# Designing a minibinder against a YdhG-like domain-containing protein

Target, a YdhG-like domain-containing protein: MNKESVAKTIDEYIARFPDEIAIRLQKVRETIRGVAPDAEEGISYQIPVFKLHGPMVYFAGYRTHIGFYPTSSGIERFKEELSEFKIGRGTVRFPLNKEIPYDLIARITAFRYAENIAKKKQ

Starting minibinder: DEENYDFEKMTEEEFKRLFEELQQRIYELLRDPNYSEAELDRAEDLAIEAFDQLFLLLARQEAAQ

Predicted starting complex, target first:
Amino acid sequence: MNKESVAKTIDEYIARFPDEIAIRLQKVRETIRGVAPDAEEGISYQIPVFKLHGPMVYFAGYRTHIGFYPTSSGIERFKEELSEFKIGRGTVRFPLNKEIPYDLIARITAFRYAENIAKKKQ
Amino acid sequence: DEENYDFEKMTEEEFKRLFEELQQRIYELLRDPNYSEAELDRAEDLAIEAFDQLFLLLARQEAAQ
């Protein structure tokens, strides 16, 4: 078994999913891009990432949920609003059998965007 | 009892490798017409947990600076 299936772009990554998941992944991607239009999108750790002076947010598709990875500060800052979801230290899971909270994703992304802008080398 | 992995002994590179291997396994299972939902769900859970540990480790390294 070789590694020819590793996606090199977010387009390639999303194309690997069933349509109902791919639609949601594309909307997550568009939500992040709308908040952070100057962030660079790509693949890191084999999953989508948006970067602005380093990693800003990651996301991934799974069988029954979308993984959203705004890192530890993103989870900590929004912990109360994320309380209905399964969260880890830097991860949160949004179930596919419920509406994906795109407005919350946008707000968490805006926080991470501002945080990375503030931390860029002067 | 811990999973099959001793997270206390794992380095940043080992978490990265574990996460990437699990992502590849998830891809393979999604392509298997007879995939086990339990096996796929377990791989997904482990992948997310591994990424959480990577974030925790990176945060500790930043604080130690």

Every structure and binding effect described here was computed rather than measured.

1. The first mutant changed the binder by F55->N, and predicted affinity stayed about the same. F55, on the second helix, had rested against the target's Y58, Y69, T71 and G90, whereas asparagine only grazed T71. The contacts do not explain why losing the ring cost so little. The starting design remained the parent sequence.

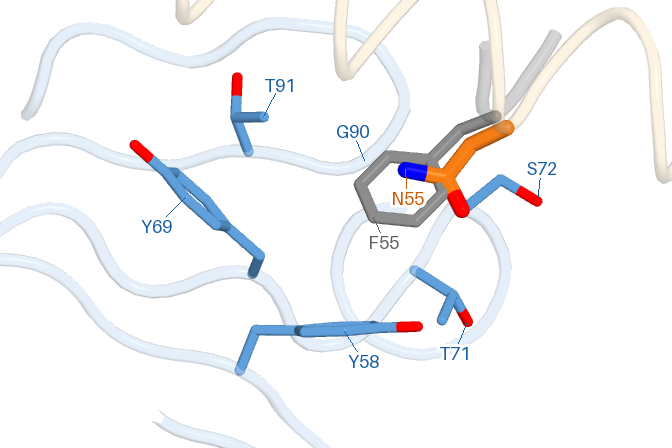
F55->N beside target Y58, Y69, T71 and G90, with the old side chain in gray, the new one in orange and target residues in blue. Throughout, dashed lines are the polar contacts of just the one model drawn; some don't hold up in repeat predictions, and the text doesn't count them.

2. With E44->Q, predicted affinity decreased. Both versions of this second-helix residue lay against target Y62 and hydrogen-bonded to the backbone of target R63. Since the amide is so similar in shape, the missing charge is the likely cause: a carboxylate accepts hydrogen bonds more strongly and suits a site beside an arginine.

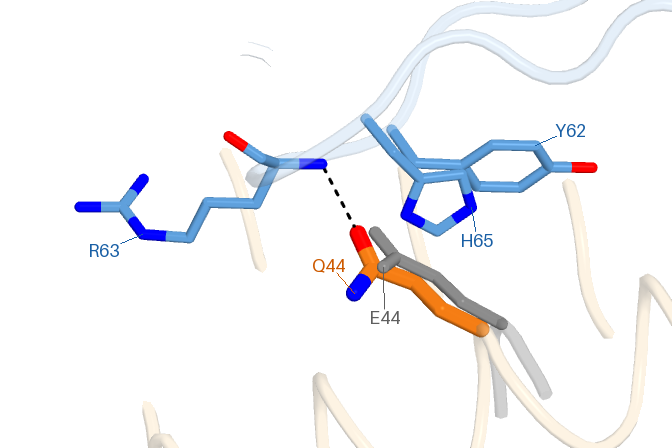
E44->Q with target Y62, R63 and H65.

3. E44->L decreased predicted affinity sharply, and the binder could no longer be placed reliably on the target. Leucine's side chain cannot form the hydrogen bond that glutamate made to the backbone of target R63, which may be why it fared worse than glutamine.

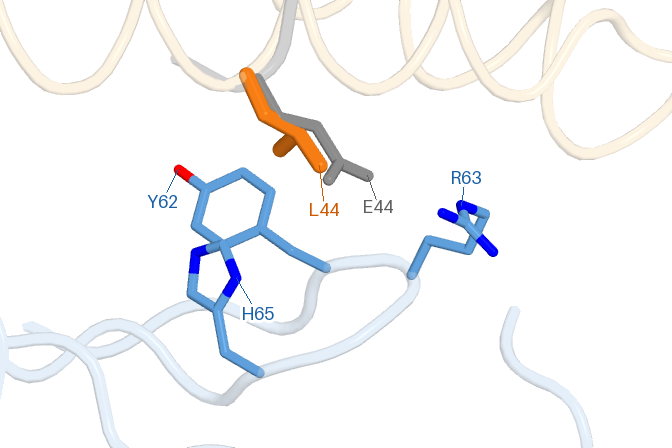
E44->L laid onto the earlier design's pose, near target Y62, R63 and H65.

4. The change E21->D left predicted affinity essentially unchanged. Neither acid made a lasting contact with the target from this spot on the first helix, so shortening the side chain apparently had little to disturb.

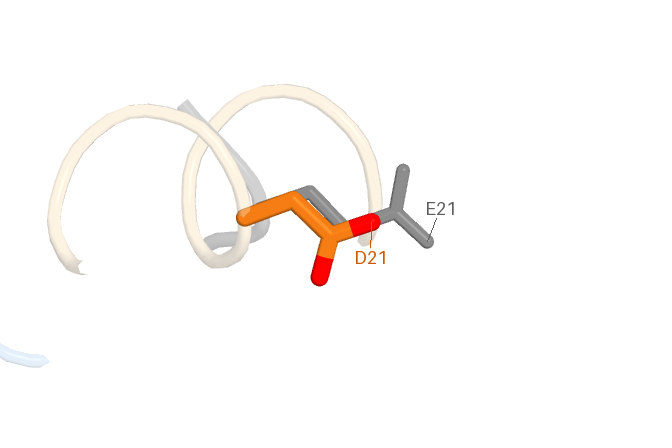
E21->D, with no target residue close enough to be drawn.

5. Predicted affinity held steady with L56->W. Leucine, late in the second helix, leaned against target R89, and tryptophan did the same. An indole ring can pair well with arginine, but here the extra bulk found no additional partner.

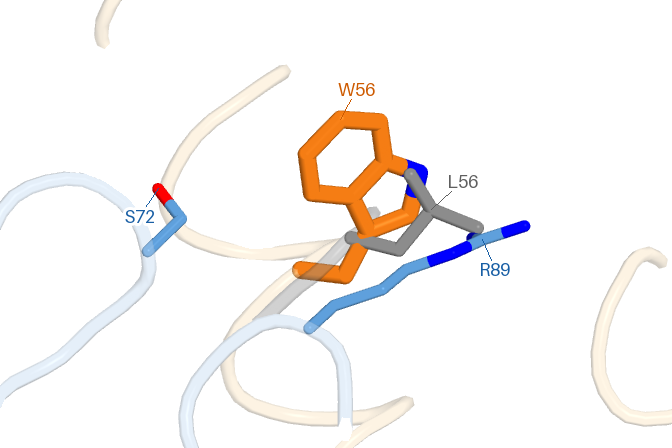
L56->W next to target S72 and R89.

6. The mutant E20->M/F51->I/D52->Y showed a decrease in predicted affinity. On the first helix, M20 kept glutamate's contacts with target Y45 and Q46. On the second, I51 still met target Y45 and Y69 but fell short of I47 and Y58. D52 had hydrogen-bonded to the backbone of the target's R89, G90 and T91 and to the T91 side chain, while tyrosine merely rested on R89. Binder D41 also lost its salt bridge to target R63. The loss cannot be assigned to one change from this mutant alone.

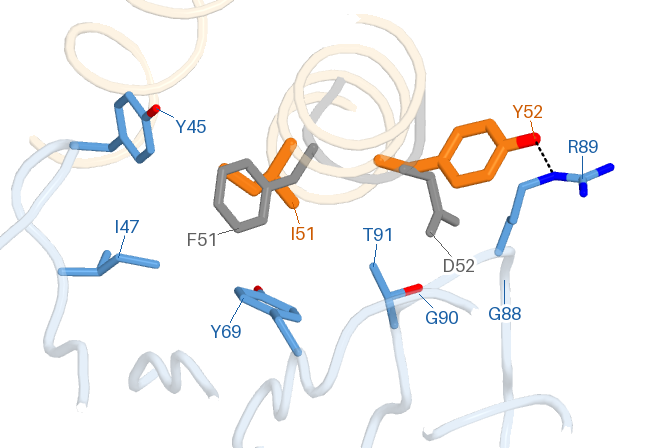
D52->Y and F51->I among target Y45, I47, Y69 and G88 to T91.

7. E37->F/D52->L/F55->S brought a large decrease in predicted affinity, with no dependable model of the complex. These second-helix changes removed the side chains that had formed a salt bridge with target R63, hydrogen bonds with the target's G88 to T91 loop, and an aromatic contact near target Y69. Since F55 had been replaceable in mutant 1, the lost acids are the stronger suspects.

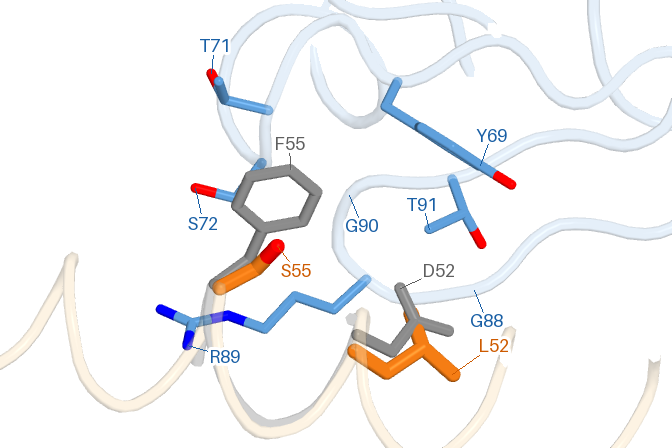
D52->L and F55->S with target Y69, T71 and G88 to T91.

8. On its own, D52->Y decreased predicted affinity. Tyrosine lay against target R89 and G90 but made none of aspartate's hydrogen bonds to that loop. Contacts shifted elsewhere too: binder Y27 reached target F17, while binder Q23 lost its hydrogen bond to target Y62. The loop appears to prefer a compact acceptor that can nestle among its backbone NH groups.

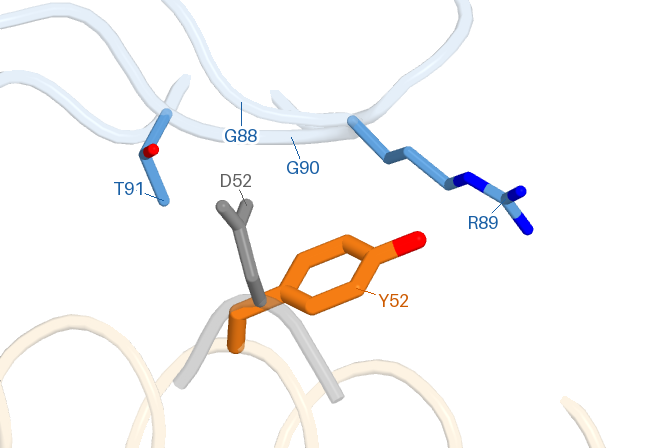
D52->Y at target G88, R89, G90 and T91.

9. Predicted affinity increased with E28->F/I48->V/D52->N, which became the parent sequence. On the first helix, E28 had only brushed target M1, whereas F28 settled against target S5. V48 kept isoleucine's contacts with target Y62, T91 and R93. N52 preserved aspartate's hydrogen bonds to the target loop, suggesting that the site needs a short polar side chain more than a charge. The changes came together, so none can take sole credit.

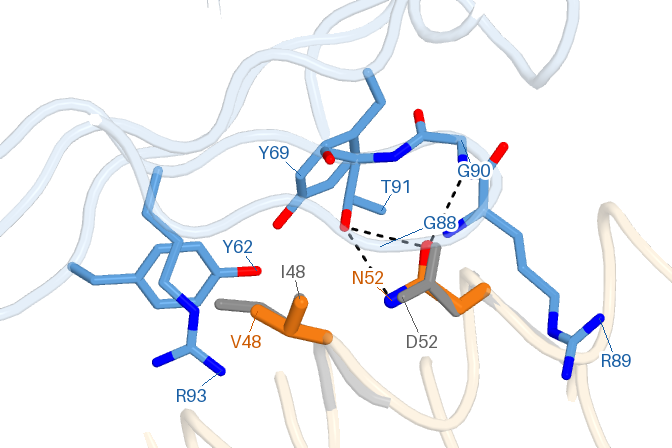
D52->N and I48->V with target Y62, G88 to T91 and R93.

10. F19->L increased predicted affinity and was carried forward. On the first helix, phenylalanine had touched target Y45 and I47, and the smaller leucine kept only Y45. Around it, binder E12 gained a hydrogen bond and close contact with Y45, while binder E20 lost touch with that ring. Binder Q23 left target I47 and Y62 for Q46. The benefit may have come from letting the helix settle differently around Y45.

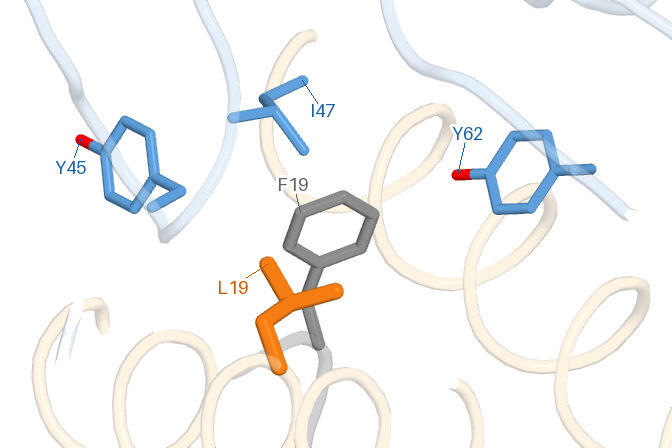
F19->L beside target Y45, I47 and Y62.

11. Combining Y27->W/N52->Q/L54->W made no appreciable difference to predicted affinity. On the first helix, W27 kept tyrosine's contact with target R16 and traded target F17 for A7 and Y13. The longer Q52 still hydrogen-bonded to target T91 but lost the bonds to the loop's backbone, and W54 only skimmed target Y45, where leucine had sat snugly. Gains and losses may have cancelled, and the parent sequence was kept.

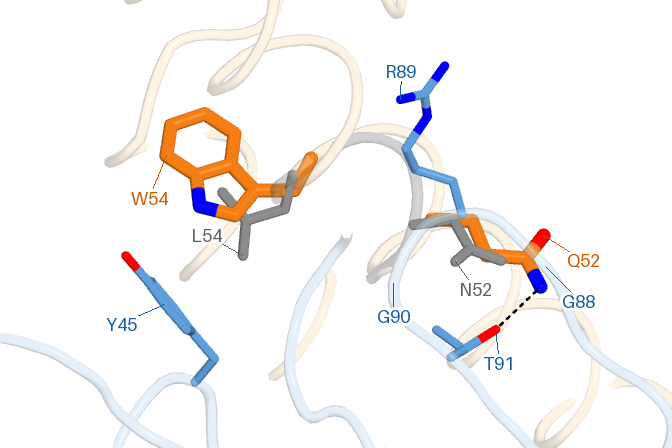
N52->Q and L54->W with target Y45 and G88 to T91.

12. After A47->G, predicted affinity was much as before. This second-helix alanine had made only glancing contact with target Y62, and glycine made no lasting contact at all. The methyl group seems to have contributed little to the interface.

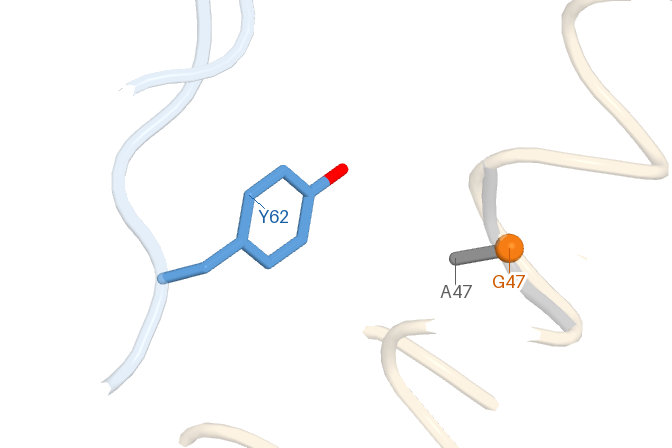
A47->G near target Y62.

13. Predicted affinity decreased steeply for E20->H/Q23->T/E44->V, and the binder adopted a different pose. H20 lost glutamate's salt bridge to target K3 and its contact with target Q46, which T23 also abandoned. V44 sat against target I47 and Y69 instead of Y62 and R63. The result fits the earlier sensitivity of position 44, although the first-helix changes may have contributed.

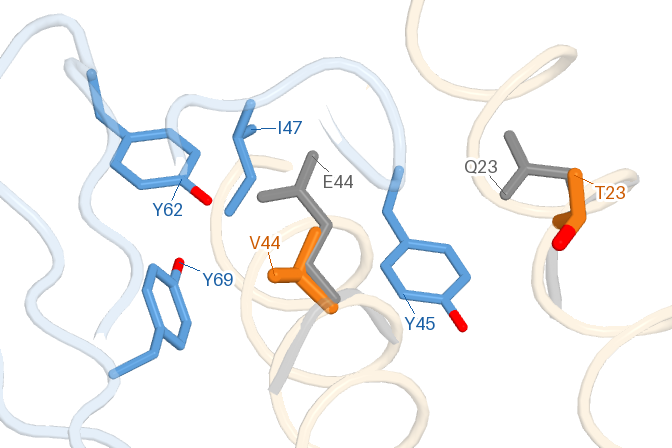
E44->V and Q23->T near target Y45, I47, Y62 and Y69, with the old binder laid onto the new pose.

14. The single change N52->M caused a large decrease in predicted affinity. Methionine lay along target G88 and R89, but asparagine's hydrogen bonds to R89, G90 and T91 were gone, and binder V48 lost contact with target R93. As with tyrosine, simply covering this loop seems a poor substitute for satisfying its polar groups.

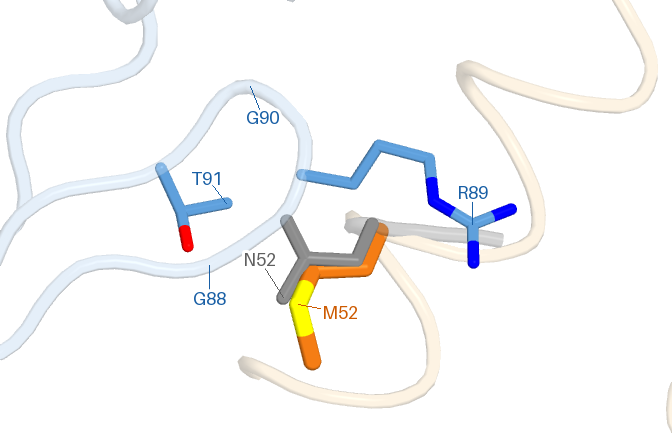
N52->M at target G88, R89, G90 and T91.

15. R31->K/E37->P/V48->I left predicted affinity about level. Binder R31 had hardly reached target R16, and lysine found no steady partner. Proline, near the start of the second helix, gave up E37's salt bridge to target R63, and I48 met target Y62, T91 and R93 just as valine had. That salt bridge therefore looks dispensable, unless another change masked its loss.

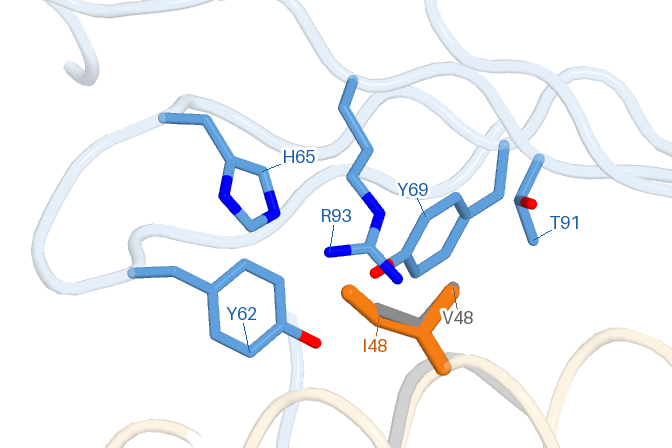
V48->I among target Y62, T91 and R93.

16. With F28->Q, predicted affinity hardly moved. In the current parent sequence, F28 no longer held any persistent contact with the target. Glutamine added a hydrogen bond to the backbone of target N2, but a bond to a possibly mobile chain end may be worth little.

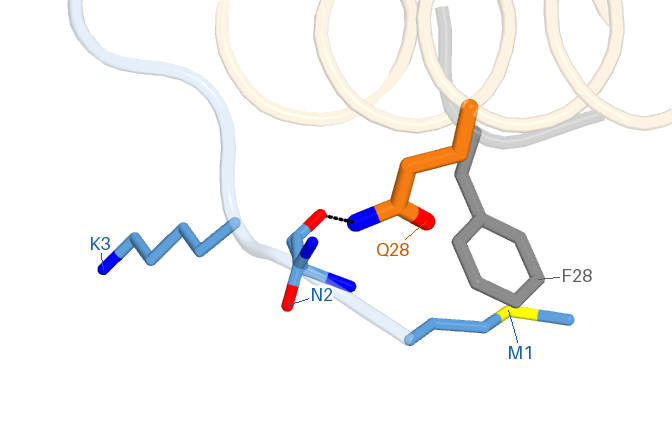
F28->Q near target M1, N2 and K3.

17. The mutant L54->Y roughly matched the parent sequence in predicted affinity. Tyrosine kept leucine's contact with target Y45 and added a hydrogen bond to it. However, binder E12 lost its own bond to Y45, while binder E20 and Q23 regained earlier contacts. One partner for Y45 seems to have replaced another without net benefit.

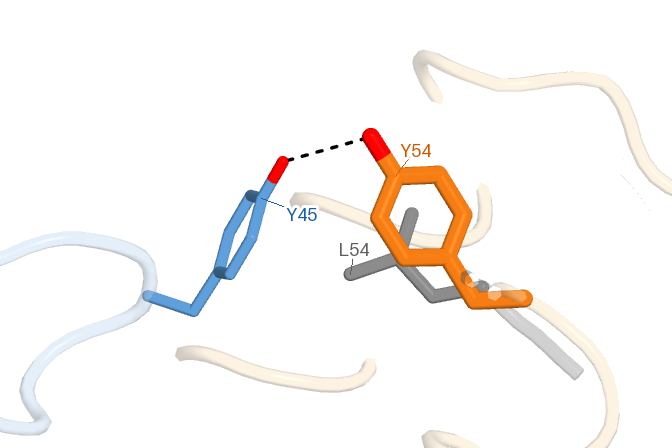
L54->Y beside target Y45.

18. F28->E restored the starting residue and left predicted affinity effectively unchanged. Neither side chain engaged the target consistently. Together with the return to I48 in mutant 15, this points toward D52->N as the useful part of mutant 9, though that change was never tested alone.

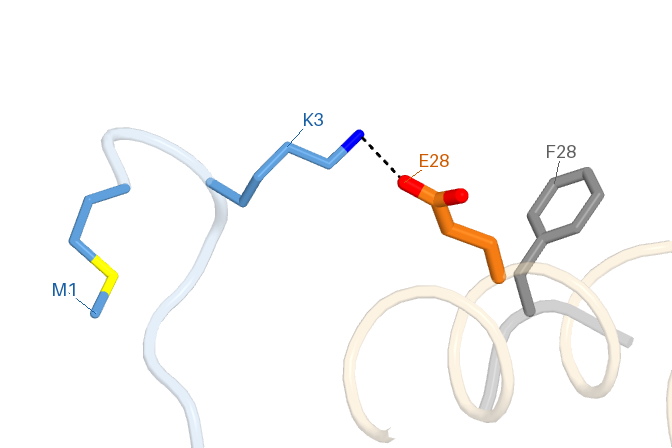
F28->E near target M1 and K3.

19. A59->E increased predicted affinity and was kept. Alanine, toward the end of the second helix, had made no stable contact, whereas glutamate hydrogen-bonded to both the backbone and the side chain of target S72. Its length and carboxylate probably supplied an extra anchor at the edge of the interface.

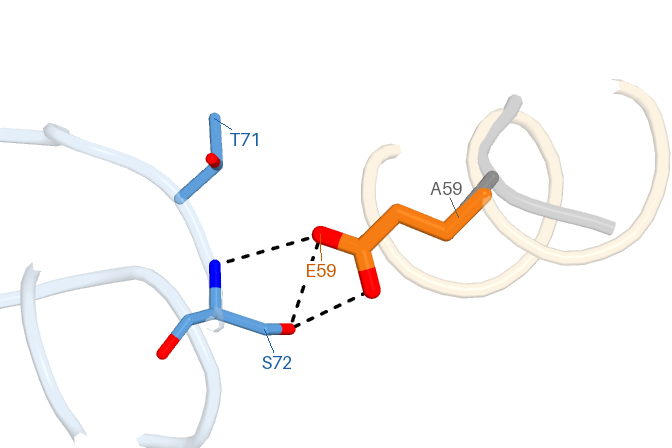
A59->E with target T71 and S72.

Mutant 19 was the best design overall, carrying F19->L/E28->F/I48->V/D52->N/A59->E. Its predicted affinity was far higher than that of the starting design, and its interface was modelled with confidence.

Final minibinder: DEENYDFEKMTEEEFKRLLEELQQRIYFLLRDPNYSEAELDRAEDLAVEAFNQLFLLLERQEAAQ

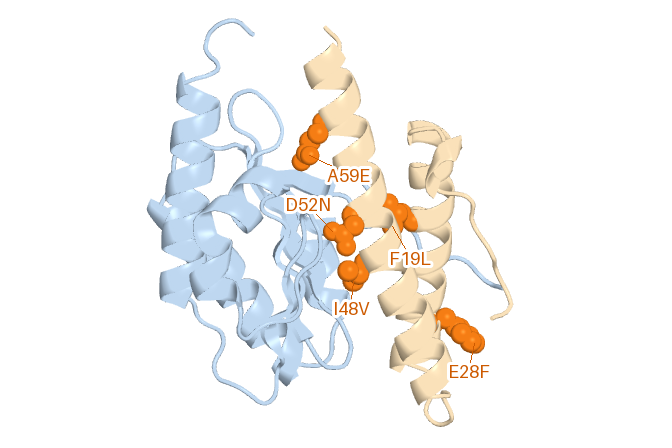
The whole final complex, with the target in pale blue, the binder in pale orange and the side chains that differ from the start as orange spheres.

For this target, the predictions favor well-fitted hydrogen bonds from the binder's second helix to exposed target backbone. Position 44 did best as glutamate, lying against target Y62 and bonding to the backbone of R63, where even glutamine fell short. Position 52 suits a short acceptor, asparagine or aspartate, that fits the target's G88 to T91 loop. Glutamine was tolerated there, but was only seen alongside other changes. Glutamate at 59 extends this row of polar anchors to target S72.

Around those anchors, the predictions favor leucine over phenylalanine at binder position 19, beside target Y45, and accept valine or isoleucine at 48. Binder F51 covers target Y45, I47 and Y69, and binder D41 and D45 pair with target R63 and R93, although none of these was tested alone. Binder positions 21, 28, 47, 54, 55 and 56 tolerated the single changes tried, so an added or lost contact did not always matter. The main thing to avoid, by these predictions, is trading the polar side chains at 44 and 52 for hydrophobic or aromatic ones.